Shaping a minibinder against an HPt domain

The target is an HPt domain-containing protein from the Terrabacteria group, and the sequence used here may be just one domain of it.

Target sequence: MDRSYLEGNGVDVNAGLELLGDMDMYNETMGDFLEEINEKLPKLVEYKNNNDMPNYAIIVHSIKSDSKYLGFTKLAELAYNHEMKSKANDTSYVNANYDELQKEIDRIIKIIKEYLG

The site is mostly helical. It offers nonpolar surface at L19, L20, M25 and Y69, acidic side chains such as D22, E28, E36 and D66, and a stretch running through I58, H61, S65 and K68. The binder has 84 residues and meets this site mainly with its first two helices.

Starting binder sequence: MLTKEELLKRIYRAARRNRFMIILRRILRRILRESKNLEEAIEKLKQVMRRFLAIFGDDDDDAEILFDAFDDIFDDIEDYYKNN

A model of the two together, with the target as the first chain:
Amino acid sequence: MDRSYLEGNGVDVNAGLELLGDMDMYNETMGDFLEEINEKLPKLVEYKNNNDMPNYAIIVHSIKSDSKYLGFTKLAELAYNHEMKSKANDTSYVNANYDELQKEIDRIIKIIKEYLG
Amino acid sequence: MLTKEELLKRIYRAARRNRFMIILRRILRRILRESKNLEEAIEKLKQVMRRFLAIFGDDDDDAEILFDAFDDIFDDIEDYYKNN
């Protein structure tokens, strides 16, 4: 797949390239995101279910940072909001808004898998 | 101080630091390939630094990691041109 596929799905590839410098680096970072999210998601769900807001905040911070590298603008915004609310120990926000975050993560995972083929 | 939670925090912060360093070192290799002299390389590296800080710099831990990383990289690039 080419970058127009990513852009058609709301990925800001230009923002990613301005930071990462070339498509080889961008694609490698995509692969790293995919491998790491498989490990992060179970922990994120566990921390949400246990109301472990400090550790939840750590995971969404890393998702936010990785999303900024790759131009996943919507995921970065959702992760930022979850980070701020979890640092404030706002379990009500996190639980009420987790499904939206999960849906965006699932959407991004599908996009990456199709893009990298 | 050394709780399970604190250990996990350190592991995640170290992983984030390592990702910054890997990315920045690859960018440095590109700068060295494309630059004709130290002055051009330093200007390109300053532009990269400004871009990274604009994106990550409002988080205090990220900013600290990036400042340390760029200090190391500036030293590395000066050493490269001194020896080449």

All structures and binding outcomes described here come from prediction, and none has been measured. Each round makes substitutions in the parent sequence, meaning the best design up to that point.

1. The first round combines R26I and F56Y. Binder R26, in helix 1, lies against target M25 and forms a salt bridge with E28, while binder F56, in helix 2, sits among target L19, S65, K68 and Y69. The variant ranks far worse and is dropped. It cannot be placed reliably on the target. Losing the salt bridge or crowding in a hydroxyl could each be responsible.

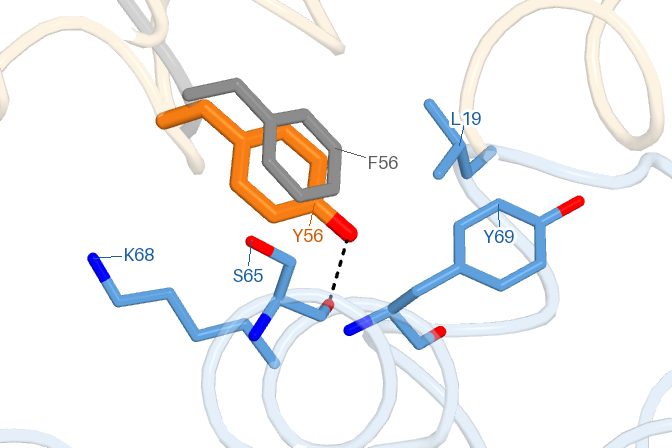
Binder F56Y, with the old side chain in gray, the new one in orange and target L19, S65, K68 and Y69 in blue. In every panel, a dashed line is a polar contact in that particular model; the text follows the consensus of the predictions, so the two can differ.

2. F20K and R26H both alter helix 1, where binder F20 touches target Y69 and binder R26 meets target M25 and E28. Predicted binding is far weaker, so the parent sequence stays. No dependable complex emerges. Plausibly, lysine is a poor stand-in for a ring, or the shorter, mostly neutral histidine cannot keep arginine's salt bridge.

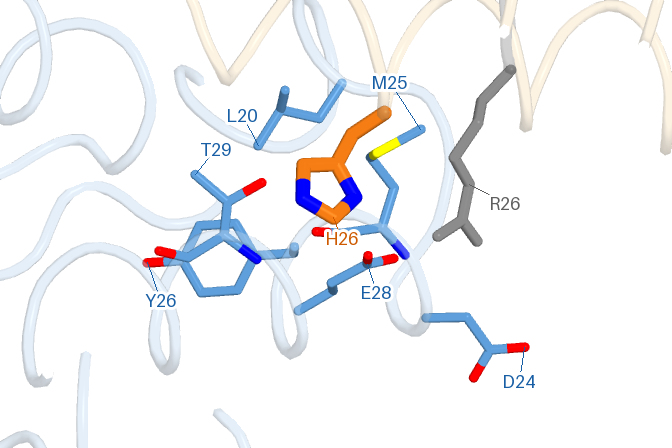
R26H laid onto the parent's pose, near target residues including M25, E28 and T29.

3. D59H and D62V replace two binder aspartates. D59, in a loop, lies near the similarly charged target E83, and D62, in helix 3, hydrogen-bonds to target H61. The pair ranks far worse and is discarded. With the binding arrangement uncertain, losing the bond to H61 is only a candidate explanation.

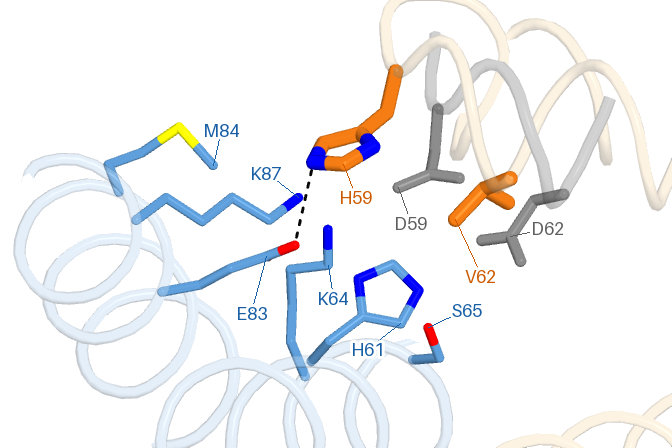
D59H and D62V, with target residues including H61, S65, E83 and K87.

4. K9R changes a helix 1 lysine that has no lasting contact with the target. The ranking is about the same, and K9 is retained. Arginine finds no steady partner either, as might be expected of a swap that preserves charge outside the interface.

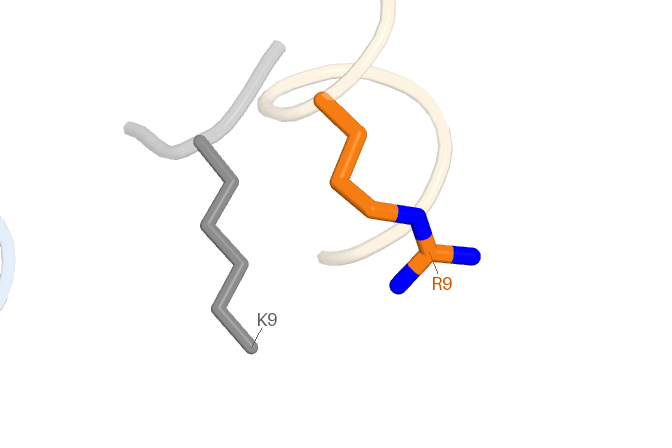
K9R with the old binder laid onto the new pose, and no target residue close enough to draw.

5. This round pairs R19D with F56I. Binder R19, in helix 1, forms salt bridges with target E36 and D66, and binder F56 rests against target L19, S65, K68 and Y69. The result is predicted to bind far worse and is set aside. Its placement is unresolved. Aspartate would probably repel the acids that arginine attracts, though removing the ring at 56 may also matter.

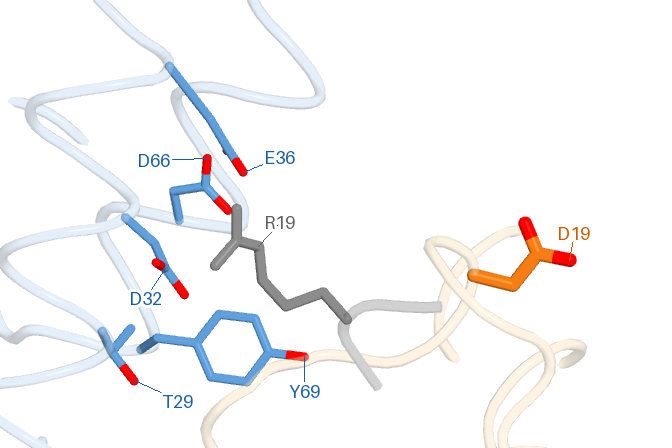
R19D laid onto the parent's pose, with target T29, D32, E36, D66 and Y69.

6. F52Q puts an amide in place of a helix 2 ring that contacts target L19 and Y69. Predicted binding is essentially unchanged, and the parent sequence stands. Q52 hydrogen-bonds to the L19 backbone and to Y69, while binder R51 loses its bond to the backbone of target E18. The new polar contacts seem to make up for what is lost.

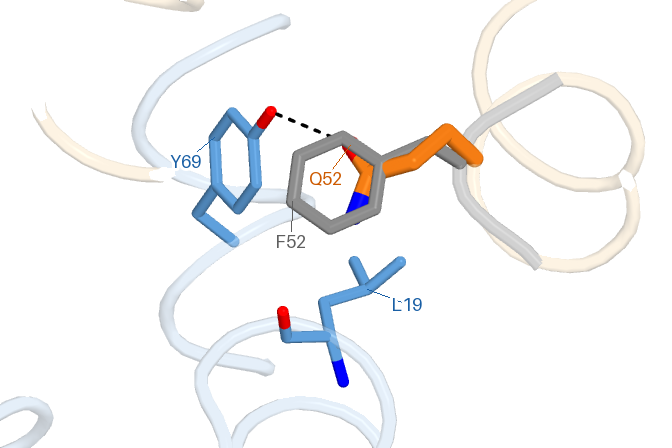
F52Q beside target L19 and Y69.

7. R16K shortens a helix 1 side chain that both leans on target H61 and hydrogen-bonds to it. The design ranks worse, so R16 stays. Lysine still touches H61 but lacks the bond and sits near the positive target K87, and binder F56 loses touch with target L19. Charge alone appears insufficient here, with arginine's reach and bonding geometry the likely difference.

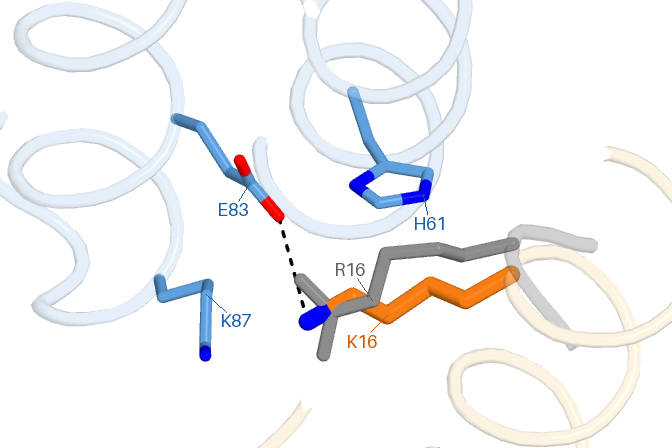
R16K with the old binder laid onto the new pose, near target H61, E83 and K87.

8. F56L and D62E come next. Binder F56 contacts target L19, S65, K68 and Y69, and binder D62 bonds to target H61. Predicted binding is weaker, and neither substitution is kept. L56 reaches only K68 and Y69, E62 hydrogen-bonds to H61, S65 and Y69, and the salt bridge from binder R30 to target D22 disappears. The added bonds may fail to offset the reduced packing, but the two effects cannot be separated.

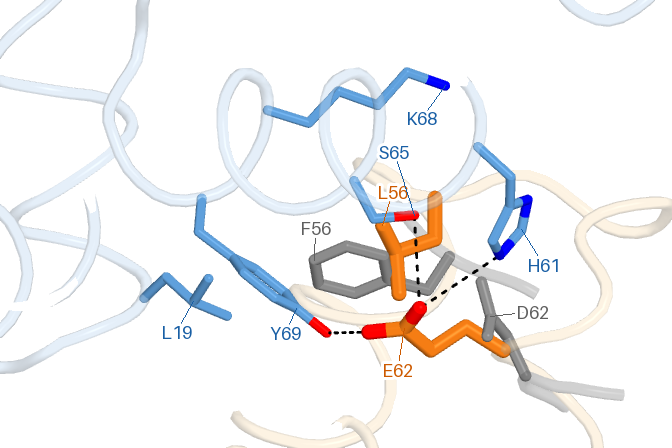
F56L and D62E among target L19, H61, S65, K68 and Y69.

9. E5A removes a charge early in helix 1, where the glutamate has no consistent target partner. The variant ranks about level with the parent sequence and is not adopted. Alanine likewise makes no steady contact, suggesting that this glutamate contributes little.

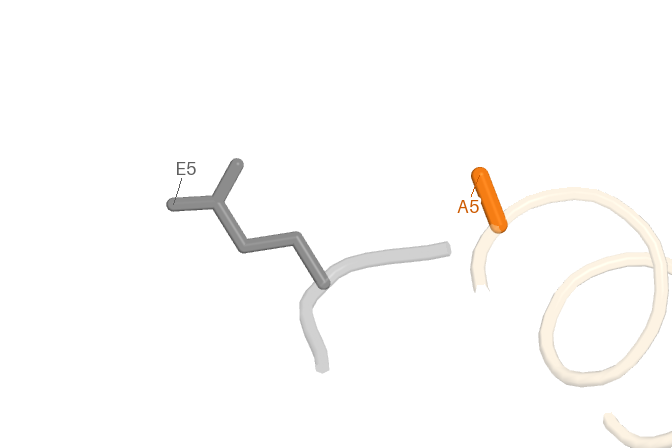
E5A with the old binder laid onto the new pose, and no target residue near enough to show.

10. F52E and D62Y change the binder ring that lies against target L19 and Y69 and the binder aspartate bonded to target H61. Together they rank far worse and are dropped. The model gives no trustworthy arrangement. Since neutral glutamine is tolerated at 52, a partly buried charge may be the problem there, although a bulky tyrosine at 62 could equally be at fault.

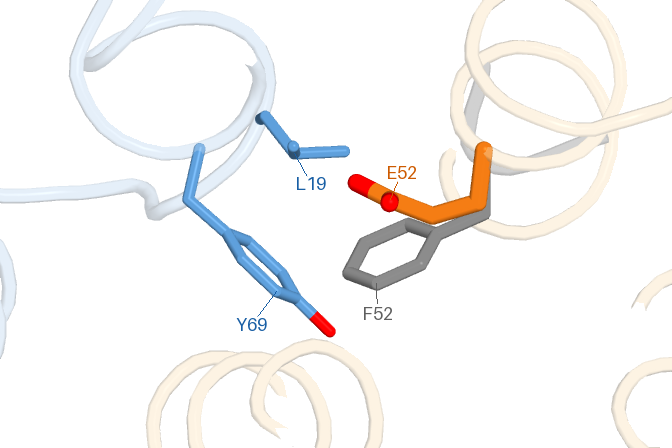
F52E laid onto the parent's pose, beside target L19 and Y69.

11. F20M and D62F replace the binder residues that contact target Y69 and H61, respectively. This variant is predicted to bind worse, leaving the parent sequence in place. M20 only grazes Y69, and F62 just brushes H61, S65 and Y69. Binder R30 also loses its salt bridge to target D22, and binder R51 its bond to the target E18 backbone. Neither nonpolar replacement appears to fit closely.

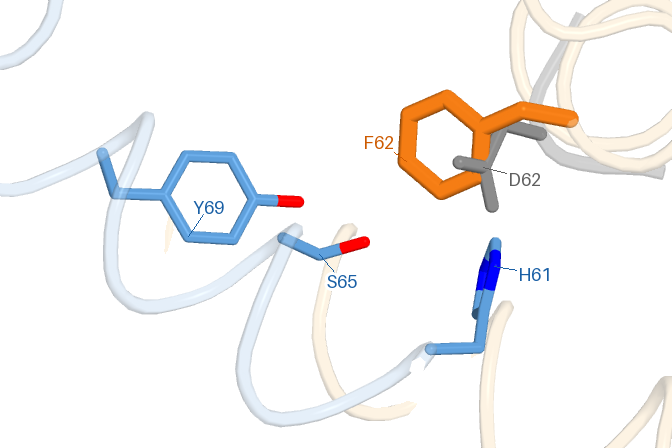
D62F near target H61, S65 and Y69.

12. D59L, on its own, removes the loop charge that sits close to target E83. It ranks worse, and D59 is retained. Relieving a like-charge pairing might sound helpful, but the complex is too uncertain for contacts to explain the result. Aspartate may simply suit the loop's shape or exposure better than leucine.

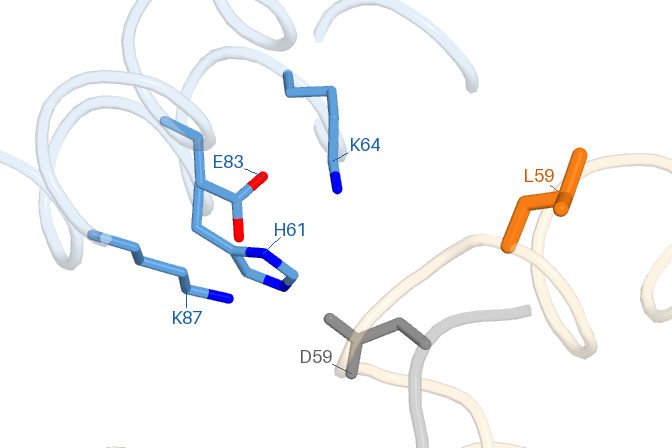
D59L laid onto the parent's pose, with target H61, K64, E83 and K87.

13. E5N and F20H both fall in helix 1, where E5 has no steady partner and F20 touches target Y69. The design ranks better and becomes the parent sequence. H20 stays against Y69 and adds a hydrogen bond to it, N5 makes no lasting contact, and binder R51 loses its bond to the target E18 backbone. A ring that can also hydrogen-bond is a plausible reason, though neither substitution is tested alone.

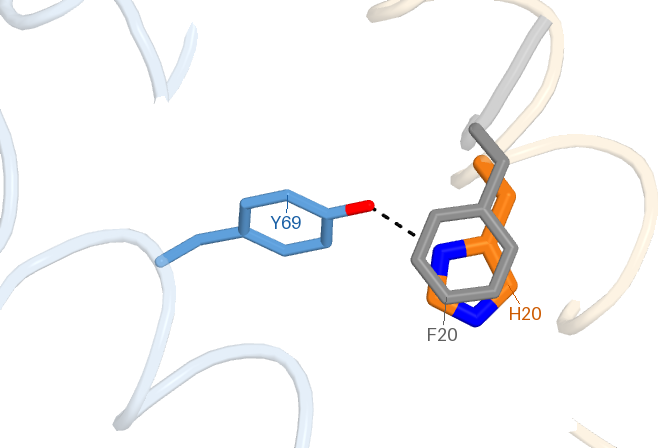
F20H beside target Y69.

14. N5I and D62M alter binder N5, which lacks a steady contact, and binder D62, which bonds to target H61. Predicted binding is far weaker, and both are rejected. I5 finds no regular partner, while M62 rests on H61 without a hydrogen bond. That missing bond may contribute, but an effect from position 5 cannot be excluded.

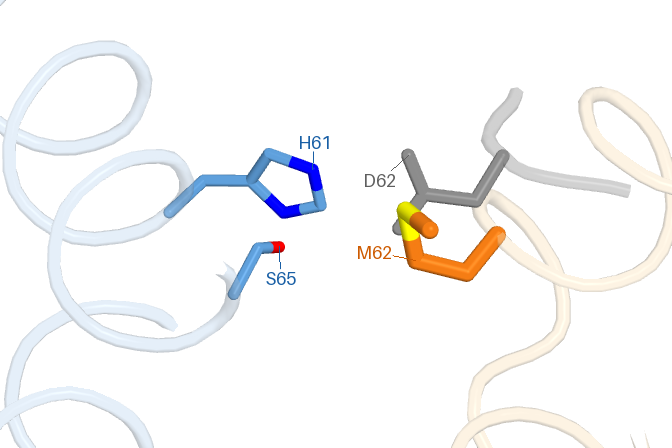
D62M next to target H61 and S65.

15. R26H and F52H introduce two histidines. In the current parent sequence, R26 lies along target M25 and E28 and forms salt bridges with E28 and D32, while F52 contacts target L19 and Y69. The variant ranks far worse and is not kept. It has no reliable placement. Every variant lacking R26 has fared badly, which hints that its charge matters, though each carries a second substitution.

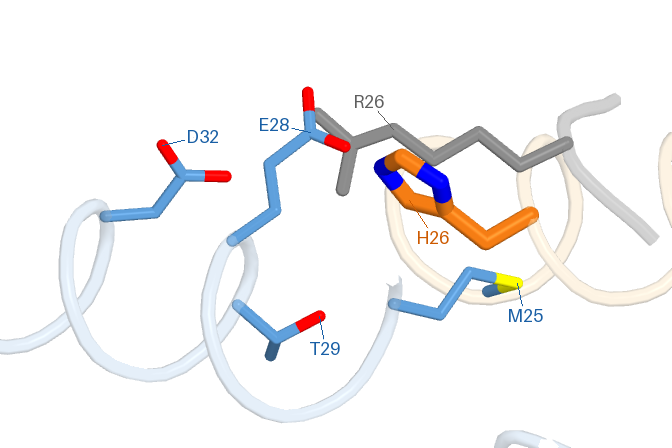
R26H laid onto the parent's pose, with target M25, E28, T29 and D32.

16. I11K changes a helix 1 residue with no steady target contact, and F52Y adds a hydroxyl to the ring against target L19 and Y69. The design is predicted to bind far better, and both substitutions enter the parent sequence. Y52 keeps the ring's contacts and hydrogen-bonds to the L19 backbone, while K11 sits near the like-charged target K43. Binder L8 now meets target N55 and I58, and binder Y12 reaches target S62. Binder R19 is no longer close to target K40, and binder R26 stops resting on target E28. Tyrosine may unite phenylalanine's packing with the backbone bond seen for glutamine in round 6, but I11K could also help by shifting how helix 1 sits.

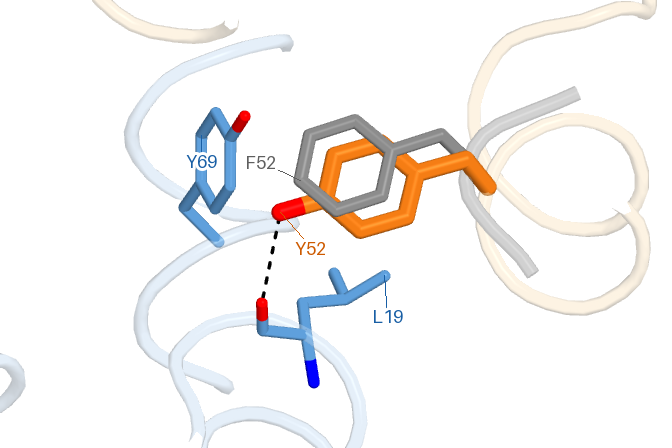
F52Y beside target L19 and Y69.

17. I23R replaces a helix 1 isoleucine nestled among target L20, M25 and Y69. It ranks far worse, so the parent sequence is unchanged. Arginine touches the same residues, but binder R19 loses its salt bridge to target D66 and its contact with Y69, and binder D59 trades a salt bridge with target K87 for one with K64. A long, charged side chain probably fits this largely nonpolar patch poorly and disturbs nearby R19.

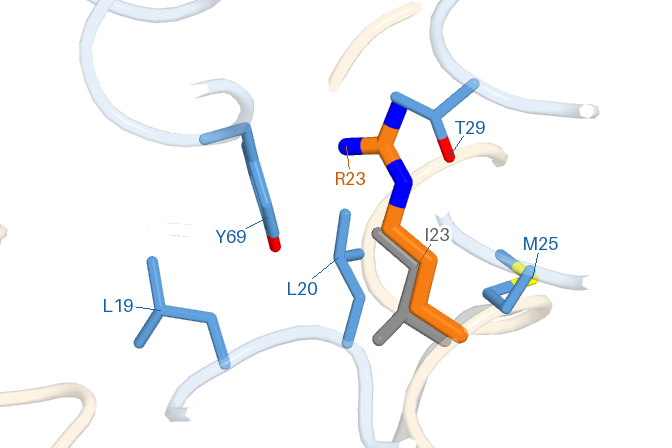
I23R among target L19, L20, M25, T29 and Y69.

18. I23V trims one carbon from the same isoleucine, which contacts target L20, M25 and Y69. Predicted binding is stronger, and the substitution is carried forward. Valine keeps the same partners, so the contacts do not explain the gain. Its smaller nonpolar side chain may fit the space more comfortably.

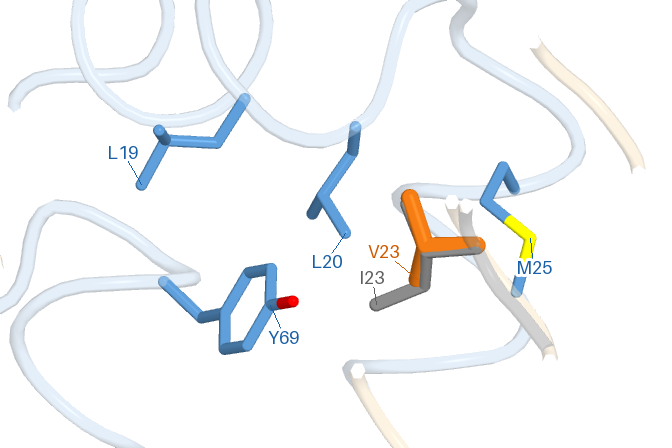
I23V among target L19, L20, M25 and Y69.

The best design is the one from round 18, carrying E5N, I11K, F20H, I23V and F52Y. It ranks far better than the start, and its interface is predicted with confidence.

Final binder sequence: MLTKNELLKRKYRAARRNRHMIVLRRILRRILRESKNLEEAIEKLKQVMRRYLAIFGDDDDDAEILFDAFDDIFDDIEDYYKNN

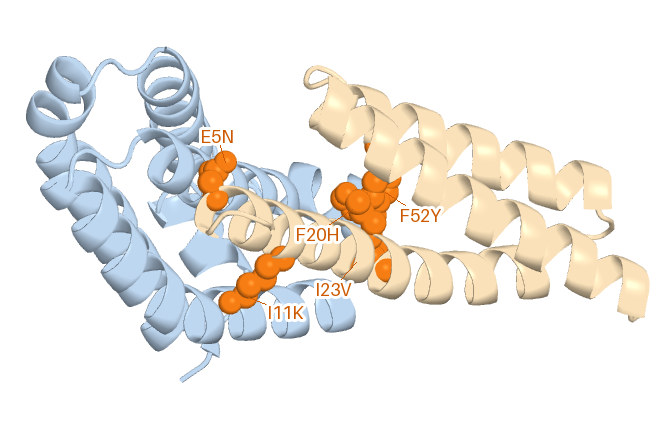
The whole final complex, with the target in pale blue, the binder in pale orange and side chains that differ from the start as orange spheres.

Against this target, the predictions favor close packing around L19, L20, M25 and Y69, supplemented by hydrogen bonds. Binder position 23 does best with a small nonpolar valine. Histidine at 20 and tyrosine at 52 supply rings that also bond to target Y69 and, for tyrosine, to the L19 backbone, although each arrives with another substitution. Binder I55 and F56 extend this surface across target L19 and K68.

Around that center, the favored design meets the target's acids with arginines. In the final model, binder R19 pairs with target D32 and E36, and binder R26 and R30 with target D22. The binder's loop aspartates D58 and D59 pair with target K68 and K87, respectively. Beside target H61, arginine is preferred to lysine at binder position 16, and binder D62 provides a hydrogen bond. Binder L8 and Y12 cover target I58, while binder N5 bonds to target N55.

The predictions argue most directly against arginine at binder position 23, lysine at 16 and leucine at 59. Replacing binder R19, R26, F56 or D62 also accompanies weaker predicted binding in every case tried, though always in paired substitutions, so these are best preserved while their individual contributions remain uncertain.